# Tuning a minibinder against a Prochlorococcus YlxR protein

The starting design is a 78-residue minibinder that lays two helices against a YlxR domain-containing protein from Prochlorococcus. All structures and binding effects here come from computation, not lab experiments.

Target sequence: MIQQRPVLRICISCRKTYDRKNLLKITKDHKQGIMFHKGMGRSAYICKSNKCYSDSKIKKKLQKALKTFLEPQFIEIFEKEITSYNDYPIEGI

Starting binder: HREMIRELEKLLRFFIDQAKGLSFEDVEEAYENMIMYADMIGDEAIEEGLSEKEVRRHVKDFKRRLRKEFDEWKKKNQ

The predicted pose of the binder on its target:
């Protein structure tokens, strides 16, 4: 039986290809701004992994990818989002 | 140069394969992602000392080829 292909995307941090279901989606929505998992517009994807979340260049990569300025509080909001999906606490980042 | 060219070819092949059977929204998102990654690959190559002129030429060629594939996909899926 031929297996149907999943929708694949590339992680902006590690640059490897994964099933979209296993990635955190970040979207610059025209009306609502930065949204997680939802929204219509430019999107970037990151592995649901502390290694990729902790990428020291993640804000710069996301700003380039989404072609938008990310407000100073973005990091705080981002950290809260990743905690809700990993079920593991963030280790002092 | 050869590593950058291989990565760009992987992006193009990735787009072509992914477009099959996806919605317009999903293909358009993939298209925009490929543009973004091509720019990042080019920037990294320049930072590593490759000729800016040659890198920009390869990235531009990739974008032209990617646009052609997206346009062809749109024709088939309308």
């Amino acid at each position: 039986m031929i297996q149907q292909r999943p929708v694949l995307r590339i992680c902006i941090s590690c640059r490897k290809t994964y099933d979209r279901k296993n990635l955190l989606k970040i979207t610059k929505d025209h009306k609502q701004g930065i949204m997680f998992h939802k929204g219509m517009g430019r999107s970037a994807y990151i592995c649901k992994s502390n290694k990729c979340y902790s990428d020291s260049k993640i804000k710069k990569k996301l700003q380039k990818a989404l072609k938008t300025f990310l407000e100073p509080q973005f990091i705080e909001i981002f950290e809260k989002e990743i905690t809700s999906y990993n079920d593991y606490p963030i280790e002092g980042i | 140069h050869r590593e950058m060219i291989r990565e760009l070819e992987k992006l193009l092949r990735f787009f072509i394969d992914q477009a099959k059977g996806l919605s317009f929204e999903d293909v358009e998102e993939a298209y925009e992602n490929m543009i973004m990654y091509a720019d990042m690959i080019g920037d990294e190559a320049i930072e590593e000392g490759l000729s800016e002129k040659e890198v920009r030429r390869h990235v531009k060629d990739f974008k032209r080829r990617l646009r052609k594939e997206f346009d062809e996909w749109k024709k088939k899926n309308q």

The binder's first helix rests on the target's Leu8, Arg9, Ile10 and Thr17. Its second runs past target Ile12 and Lys61, with acidic side chains meeting nearby arginines and lysines.

Each variant is built on and compared with the template, the best design so far. Residues belong to the binder unless labelled as the target's.

## 1. Ile41Arg and Asp43Arg

Are Ile41Arg and Asp43Arg bad news for binding?

Prediction: Yes, very bad news. No reliable bound arrangement emerges. Ile41 grazed target Arg15, and Asp43 formed a salt bridge with target Lys64. Both swaps put positive charge beside positive charge, so repulsion is a likely cause.

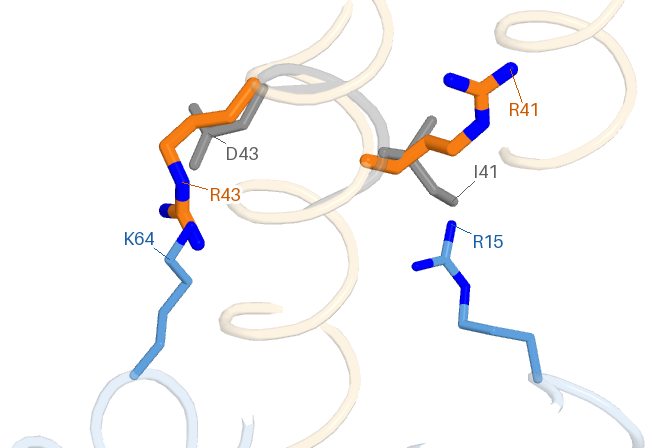
Ile41Arg and Asp43Arg, overlaid on the template's pose near target Arg15 and Lys64, with old side chains gray, new ones orange and target residues blue. Each close-up shows one of several predicted models, with close polar atoms joined by dashes; the text follows the consensus of the predictions, so the two can differ.

## 2. Glu29Leu and Glu44His

Should we expect Glu29Leu with Glu44His to leave binding intact, or change it?

Prediction: Change it, much for the worse. The binder's placement becomes uncertain. Glu29 paired with target Arg9 and Lys25 and hydrogen-bonded to target Tyr45, while Glu44 paired with target Arg15. Neither replacement supplies the negative charge those salt bridges need.

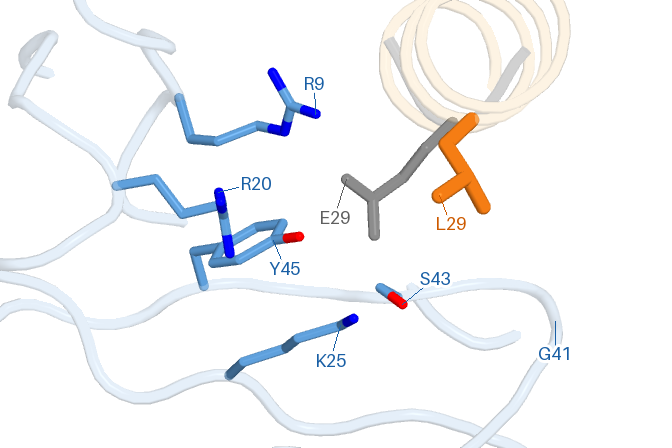
Glu29Leu near target Arg9, Arg20, Lys25 and Tyr45.

## 3. Gln18Ala and Glu44Lys

After Gln18Ala and Glu44Lys, how well does the binder bind?

Prediction: Probably far less well, with no dependable pose. Alanine cannot make Gln18's side-chain hydrogen bond to the backbone of target Leu8, and Lys44 reverses the charge facing target Arg15. Either could be responsible.

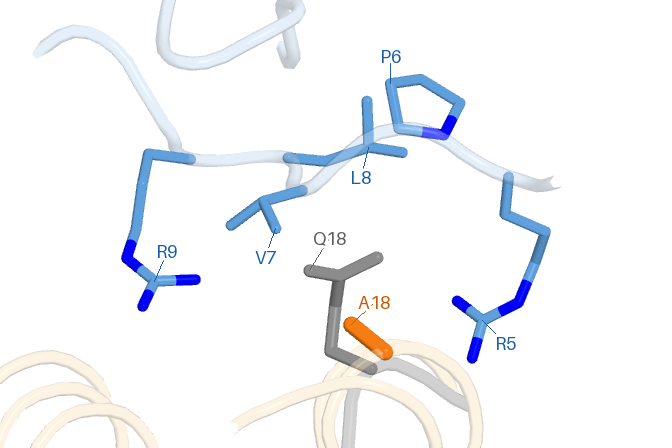
Gln18Ala, overlaid on the template's pose beside target Arg5 through Arg9.

## 4. Glu7Leu and Tyr37Asp

Does the Glu7Leu, Tyr37Asp variant bind more tightly than the template?

Prediction: No, binding is much weaker, and the pose is unresolved. Glu7 only brushed target Arg15, but Tyr37 covered target Ile10 and Ile12 and hydrogen-bonded to their backbone. A short, charged aspartate seems a poor fit for that greasy patch.

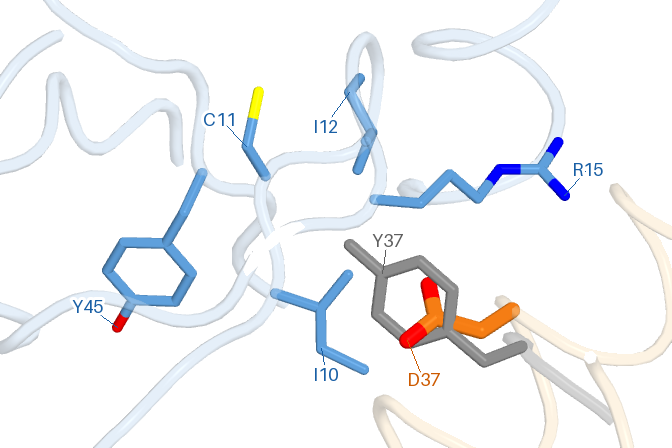
Tyr37Asp beside target Ile10, Ile12 and Arg15.

## 5. Ala30Asp and Asp43Glu

Do Ala30Asp and Asp43Glu improve binding?

Prediction: No, binding is on a par. Asp30 skims target Arg9 as alanine did, and Glu43 keeps the salt bridge to target Lys64 while adding some packing. Either acid appears to serve at position 43. The template stays.

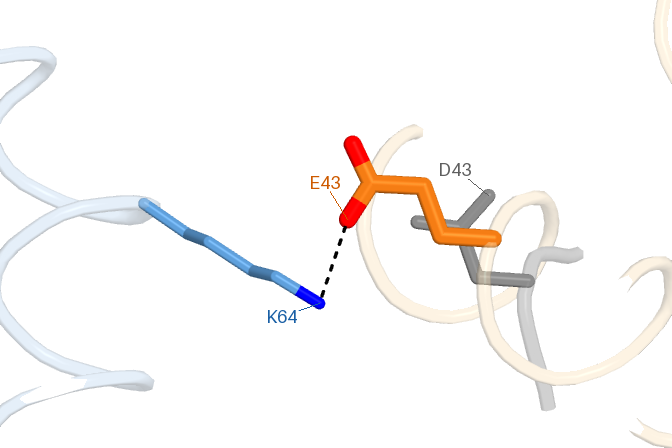
Asp43Glu beside target Lys64.

## 6. Met34Phe

Is Met34Phe bad news for binding?

Prediction: Yes, it is. The ring presses on target Ile10, which methionine hardly reached, but Phe14 loses contact with target Arg9, and Tyr37 loses its hold on target Arg15 and the Ile12 backbone. The extra bulk may displace its neighbours.

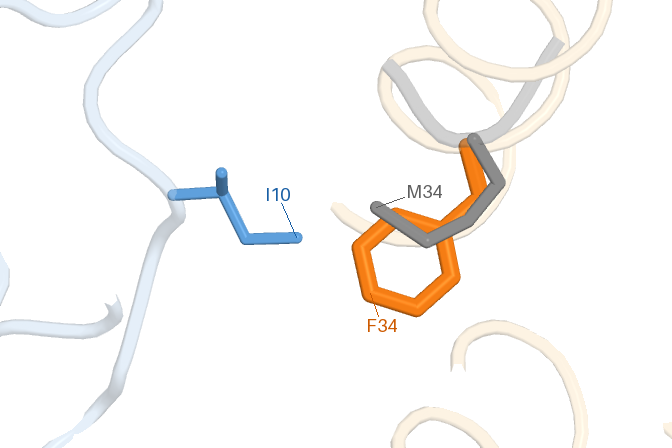
Met34Phe beside target Ile10.

## 7. Leu22Arg

Will Leu22Arg leave binding intact, or change it?

Prediction: Change it, for the better. From the binder's loop, leucine just grazed target Val7. Arginine packs against target Arg5 and Val7 and hydrogen-bonds to the backbone of target Arg5 and Pro6, apparently outweighing the nearby like charge. Glu32 also gains a salt bridge to target Arg42. This becomes the template.

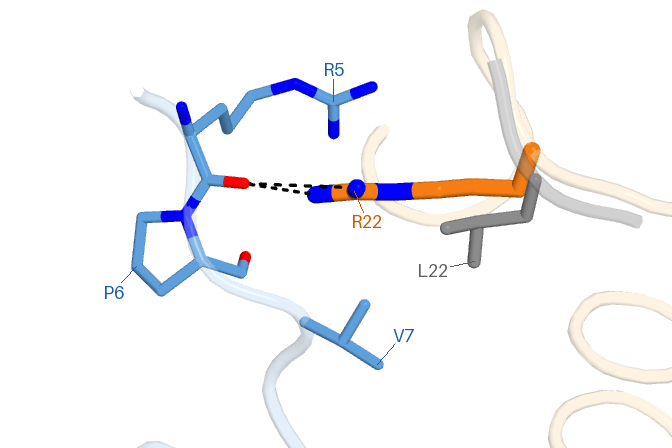
Leu22Arg against target Arg5, Pro6 and Val7.

## 8. Arg22Leu and Asn33Glu

How well does the binder bind after Arg22Leu and Asn33Glu?

Prediction: Probably about as well as before. Arg22's hydrogen bonds go. Glu33 trades asparagine's bond to the backbone of target Ser43 for one to that of target Ile10, and packs on target Arg9 and Ile10. That may offset losing the arginine. The template keeps Arg22 and Asn33.

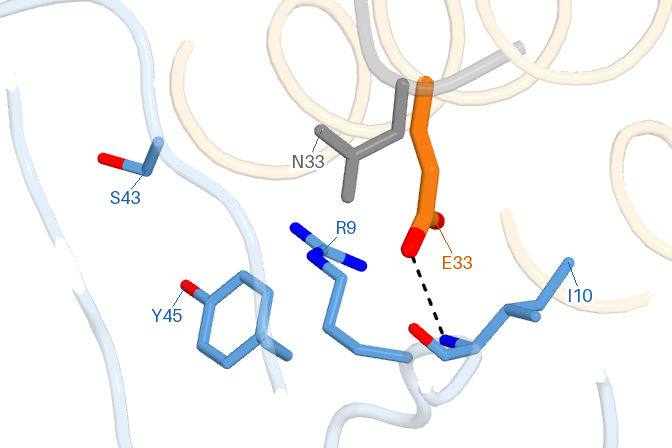
Asn33Glu among target Arg9, Ile10, Ser43 and Tyr45.

## 9. Arg22Leu and Asp26Glu

Does pairing Arg22Leu with Asp26Glu give tighter binding?

Prediction: No, binding is weaker. Glu26 preserves aspartate's links to target Arg9 and Arg20, but Arg22's hydrogen bonds vanish, as does Lys20's backbone bond to target Arg5. Losing the arginine could be explanation enough.

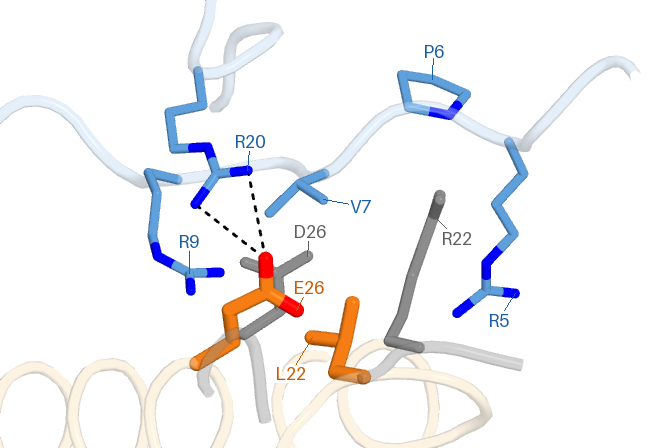
Asp26Glu and Arg22Leu near target Arg5, Val7, Arg9 and Arg20.

## 10. Leu11His and Tyr37Asp

Compared with the template, do Leu11His and Tyr37Asp improve binding?

Prediction: No, binding declines sharply. His11 makes fuller contact with target Ile10 than leucine did, but Phe14 comes away from target Arg9 and Ile10. Asp37 retains only tyrosine's packing on target Ile10. Polar groups probably suit this hydrophobic spot badly.

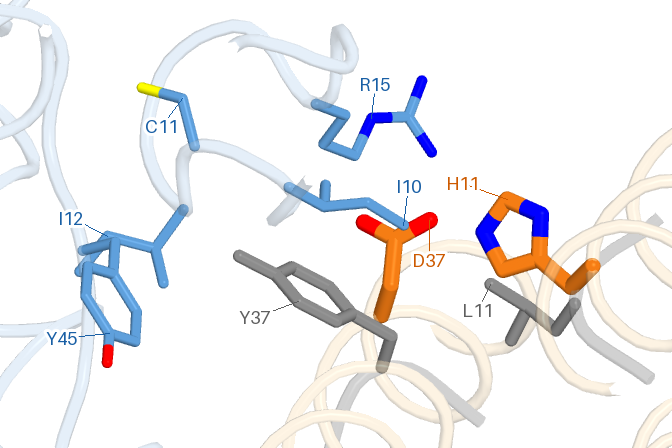
Tyr37Asp and Leu11His around target Ile10, Ile12 and Arg15.

## 11. Glu32Asn

Does Glu32Asn spell trouble for binding?

Prediction: No, it is neither good nor bad. The salt bridge to target Arg42 fades to a glancing contact, suggesting that this pairing contributes little. The template is unchanged.

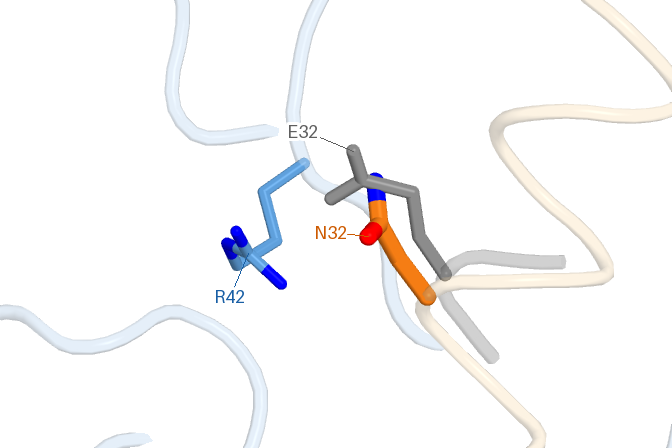
Glu32Asn beside target Arg42.

## 12. Tyr37Leu and Met40Leu

Should Tyr37Leu with Met40Leu preserve binding, or change it?

Prediction: Change it, for the better. Leu37 gives up tyrosine's hydrogen bonds but still covers target Ile10 and Ile12. Leu40 keeps methionine's contacts with target Ile12 and Lys61 and adds target Lys64. Nearby, Ile41 settles against target Arg15, and Glu47 pairs with target Lys57.

The helix may fit more snugly, though neither swap can be credited alone. Both join Arg22 in the template.

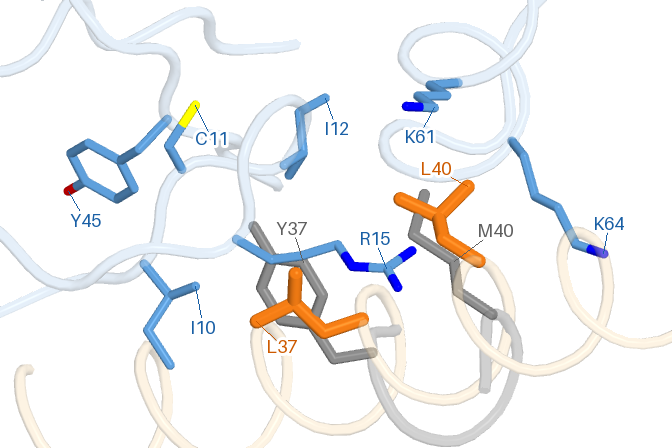
Tyr37Leu and Met40Leu against target Ile10, Ile12, Lys61 and Lys64.

## 13. Glu29Gln and Glu47Lys

After Glu29Gln and Glu47Lys, how does binding fare?

Prediction: Probably far worse. In this template, Glu29 bridges to target Arg9, Arg20 and Lys25, and Glu47 to target Lys57 and Lys60. Neutral Gln29 hardly engages, while Lys47 puts a like charge by target Lys57. Lost charge pairing is the likely cost.

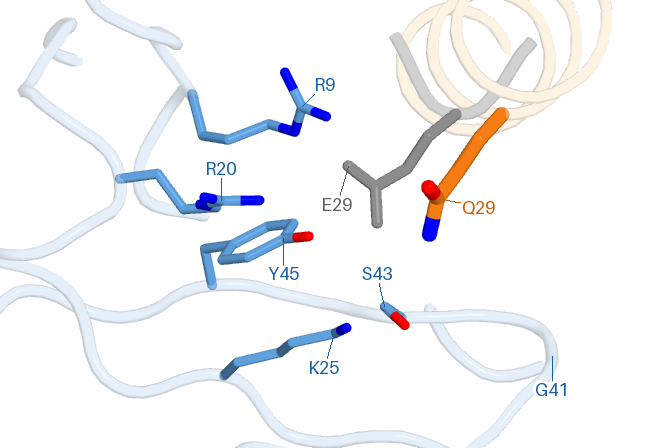
Glu29Gln near target Arg9, Arg20, Lys25 and Tyr45.

## 14. Asp26Glu and Ala30Met

Does the Asp26Glu, Ala30Met variant bind more tightly?

Prediction: No, it binds more weakly. Met30 leans on target Arg9, which alanine scarcely met. Glu26 keeps the salt bridge to target Arg20 but loses the backbone bond to target Arg9, and Glu29 parts from target Lys25. Crowding may be disturbing this polar network.

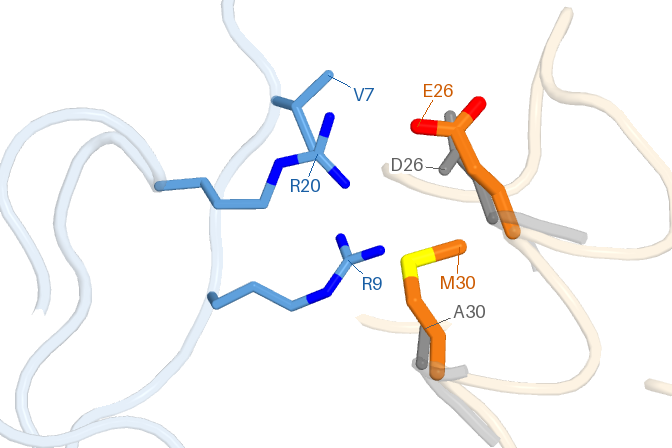
Asp26Glu and Ala30Met near target Val7, Arg9 and Arg20.

## 15. Lys10Arg

Is binding improved by Lys10Arg?

Prediction: No, it is about level. Lysine had no steady partner, whereas arginine hydrogen-bonds to target Thr17 and the backbone of target Arg15. The contacts do not explain why this brings no gain. The template keeps Lys10.

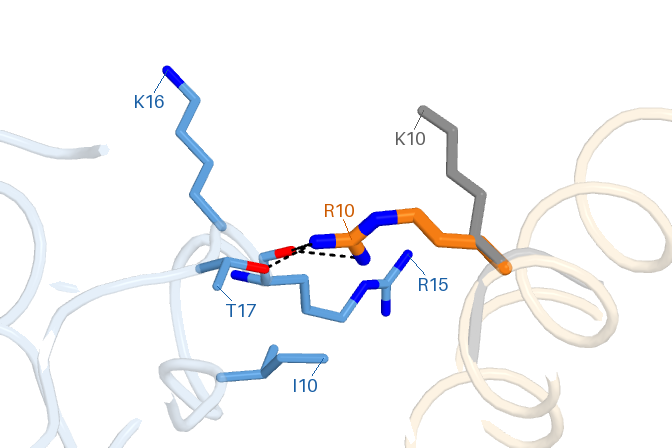
Lys10Arg near target Ile10, Arg15, Lys16 and Thr17.

## 16. Leu11His and Phe14Met

Are Leu11His and Phe14Met bad news for binding?

Prediction: Yes, very. Phe14 spanned target Leu8, Arg9, Ile10 and Thr17, and methionine keeps only Ile10 and Thr17. His11 again moves against target Ile10, while Leu37 slips off target Ile12. The lost ring, the histidine or both could be to blame.

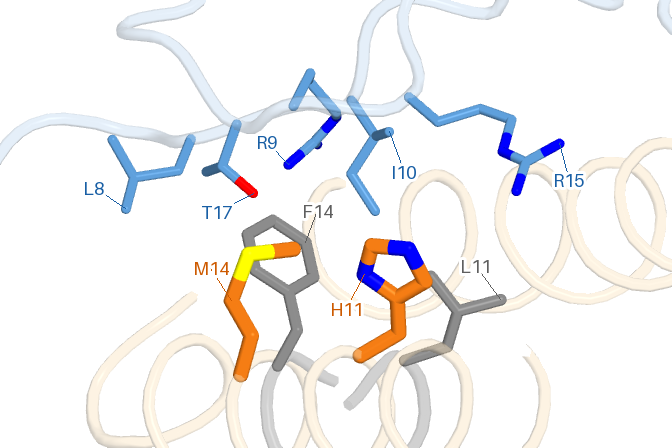
Phe14Met and Leu11His near target Leu8, Arg9, Ile10 and Thr17.

## 17. Ala30Leu

Should we expect Ala30Leu to leave binding intact, or change it?

Prediction: Change it, for the worse. Leucine adds packing on target Arg9, but Asp26 loses its backbone bond to that residue, and Glu29 loses its bridges to target Arg20 and Lys25. This lone swap supports the idea that bulk here disrupts the network.

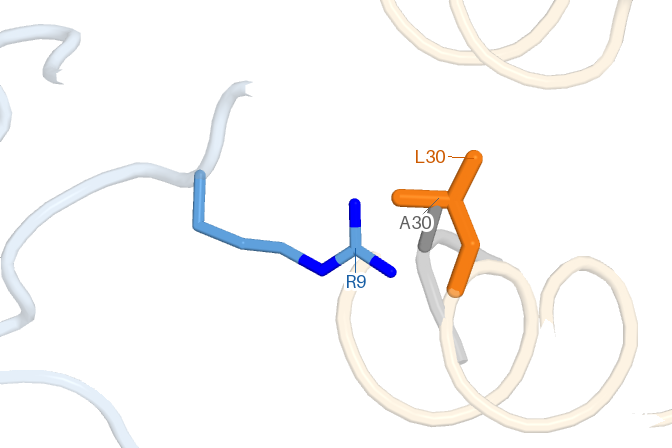
Ala30Leu beside target Arg9.

## 18. Glu7Ser and Gln18Arg

After Glu7Ser and Gln18Arg, how well does the binder bind?

Prediction: Probably much less well. Ser7 drops the salt bridge that Glu7 makes with target Arg15 in this template. Arg18 exchanges glutamine's bond to the backbone of target Leu8 for one to that of target Pro6, and sits near positive target Arg5. Both swaps plausibly worsen the charge match.

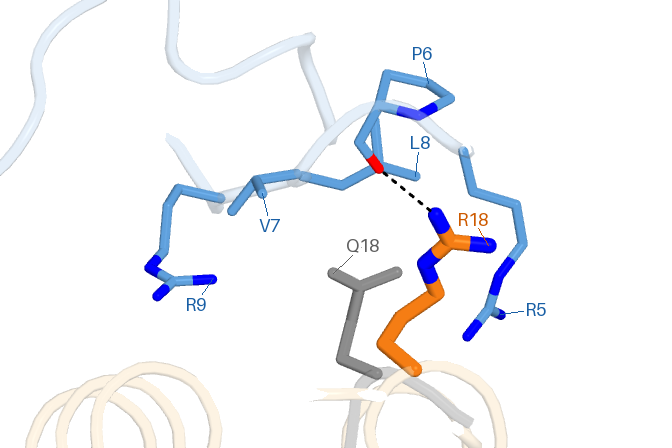
Gln18Arg beside target Arg5, Pro6 and Leu8.

## The best design

The best design carries Leu22Arg, Tyr37Leu and Met40Leu. Its interface is modelled with confidence, and it is predicted to bind far better than the starting design.

Final binder: HREMIRELEKLLRFFIDQAKGRSFEDVEEAYENMIMLADLIGDEAIEEGLSEKEVRRHVKDFKRRLRKEFDEWKKKNQ

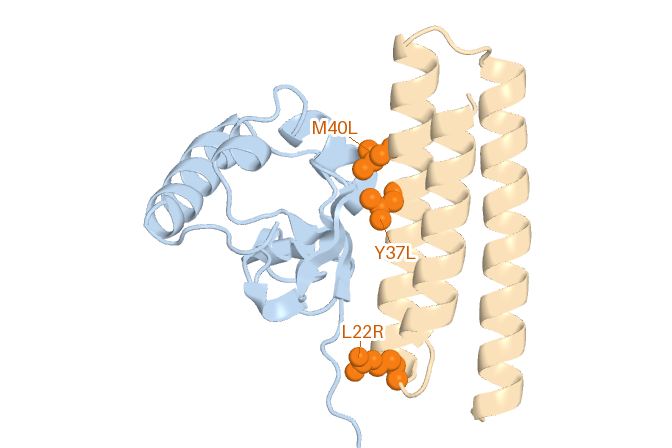
The final complex, with the target pale blue, the binder pale orange and side chains that differ from the start as orange spheres.

## What this target wants

The predictions favor a hydrophobic centre: Phe14 across the target's Leu8 to Ile10 strand, and leucines at 37 and 40 around target Ile12. They also favor side chains that hydrogen-bond to the target's backbone, notably Arg22 and probably Gln18.

Around that centre, they favor acids: Asp26 and Glu29 for the target's Arg9, Arg20 and Lys25 cluster, Glu7 and Glu44 for target Arg15, either acid at 43 for target Lys64, and Glu47 for target Lys57 and Lys60. Glu32 appears dispensable.

Lone swaps argue against leucine at 30 and phenylalanine at 34, where added packing costs neighbouring contacts. Paired swaps, with less certain blame, argue against aspartate at 37, histidine at 11, and neutralizing or reversing the favored acids. On this basic surface, added positive charge is predicted to help only at 22, where arginine reaches the target's backbone.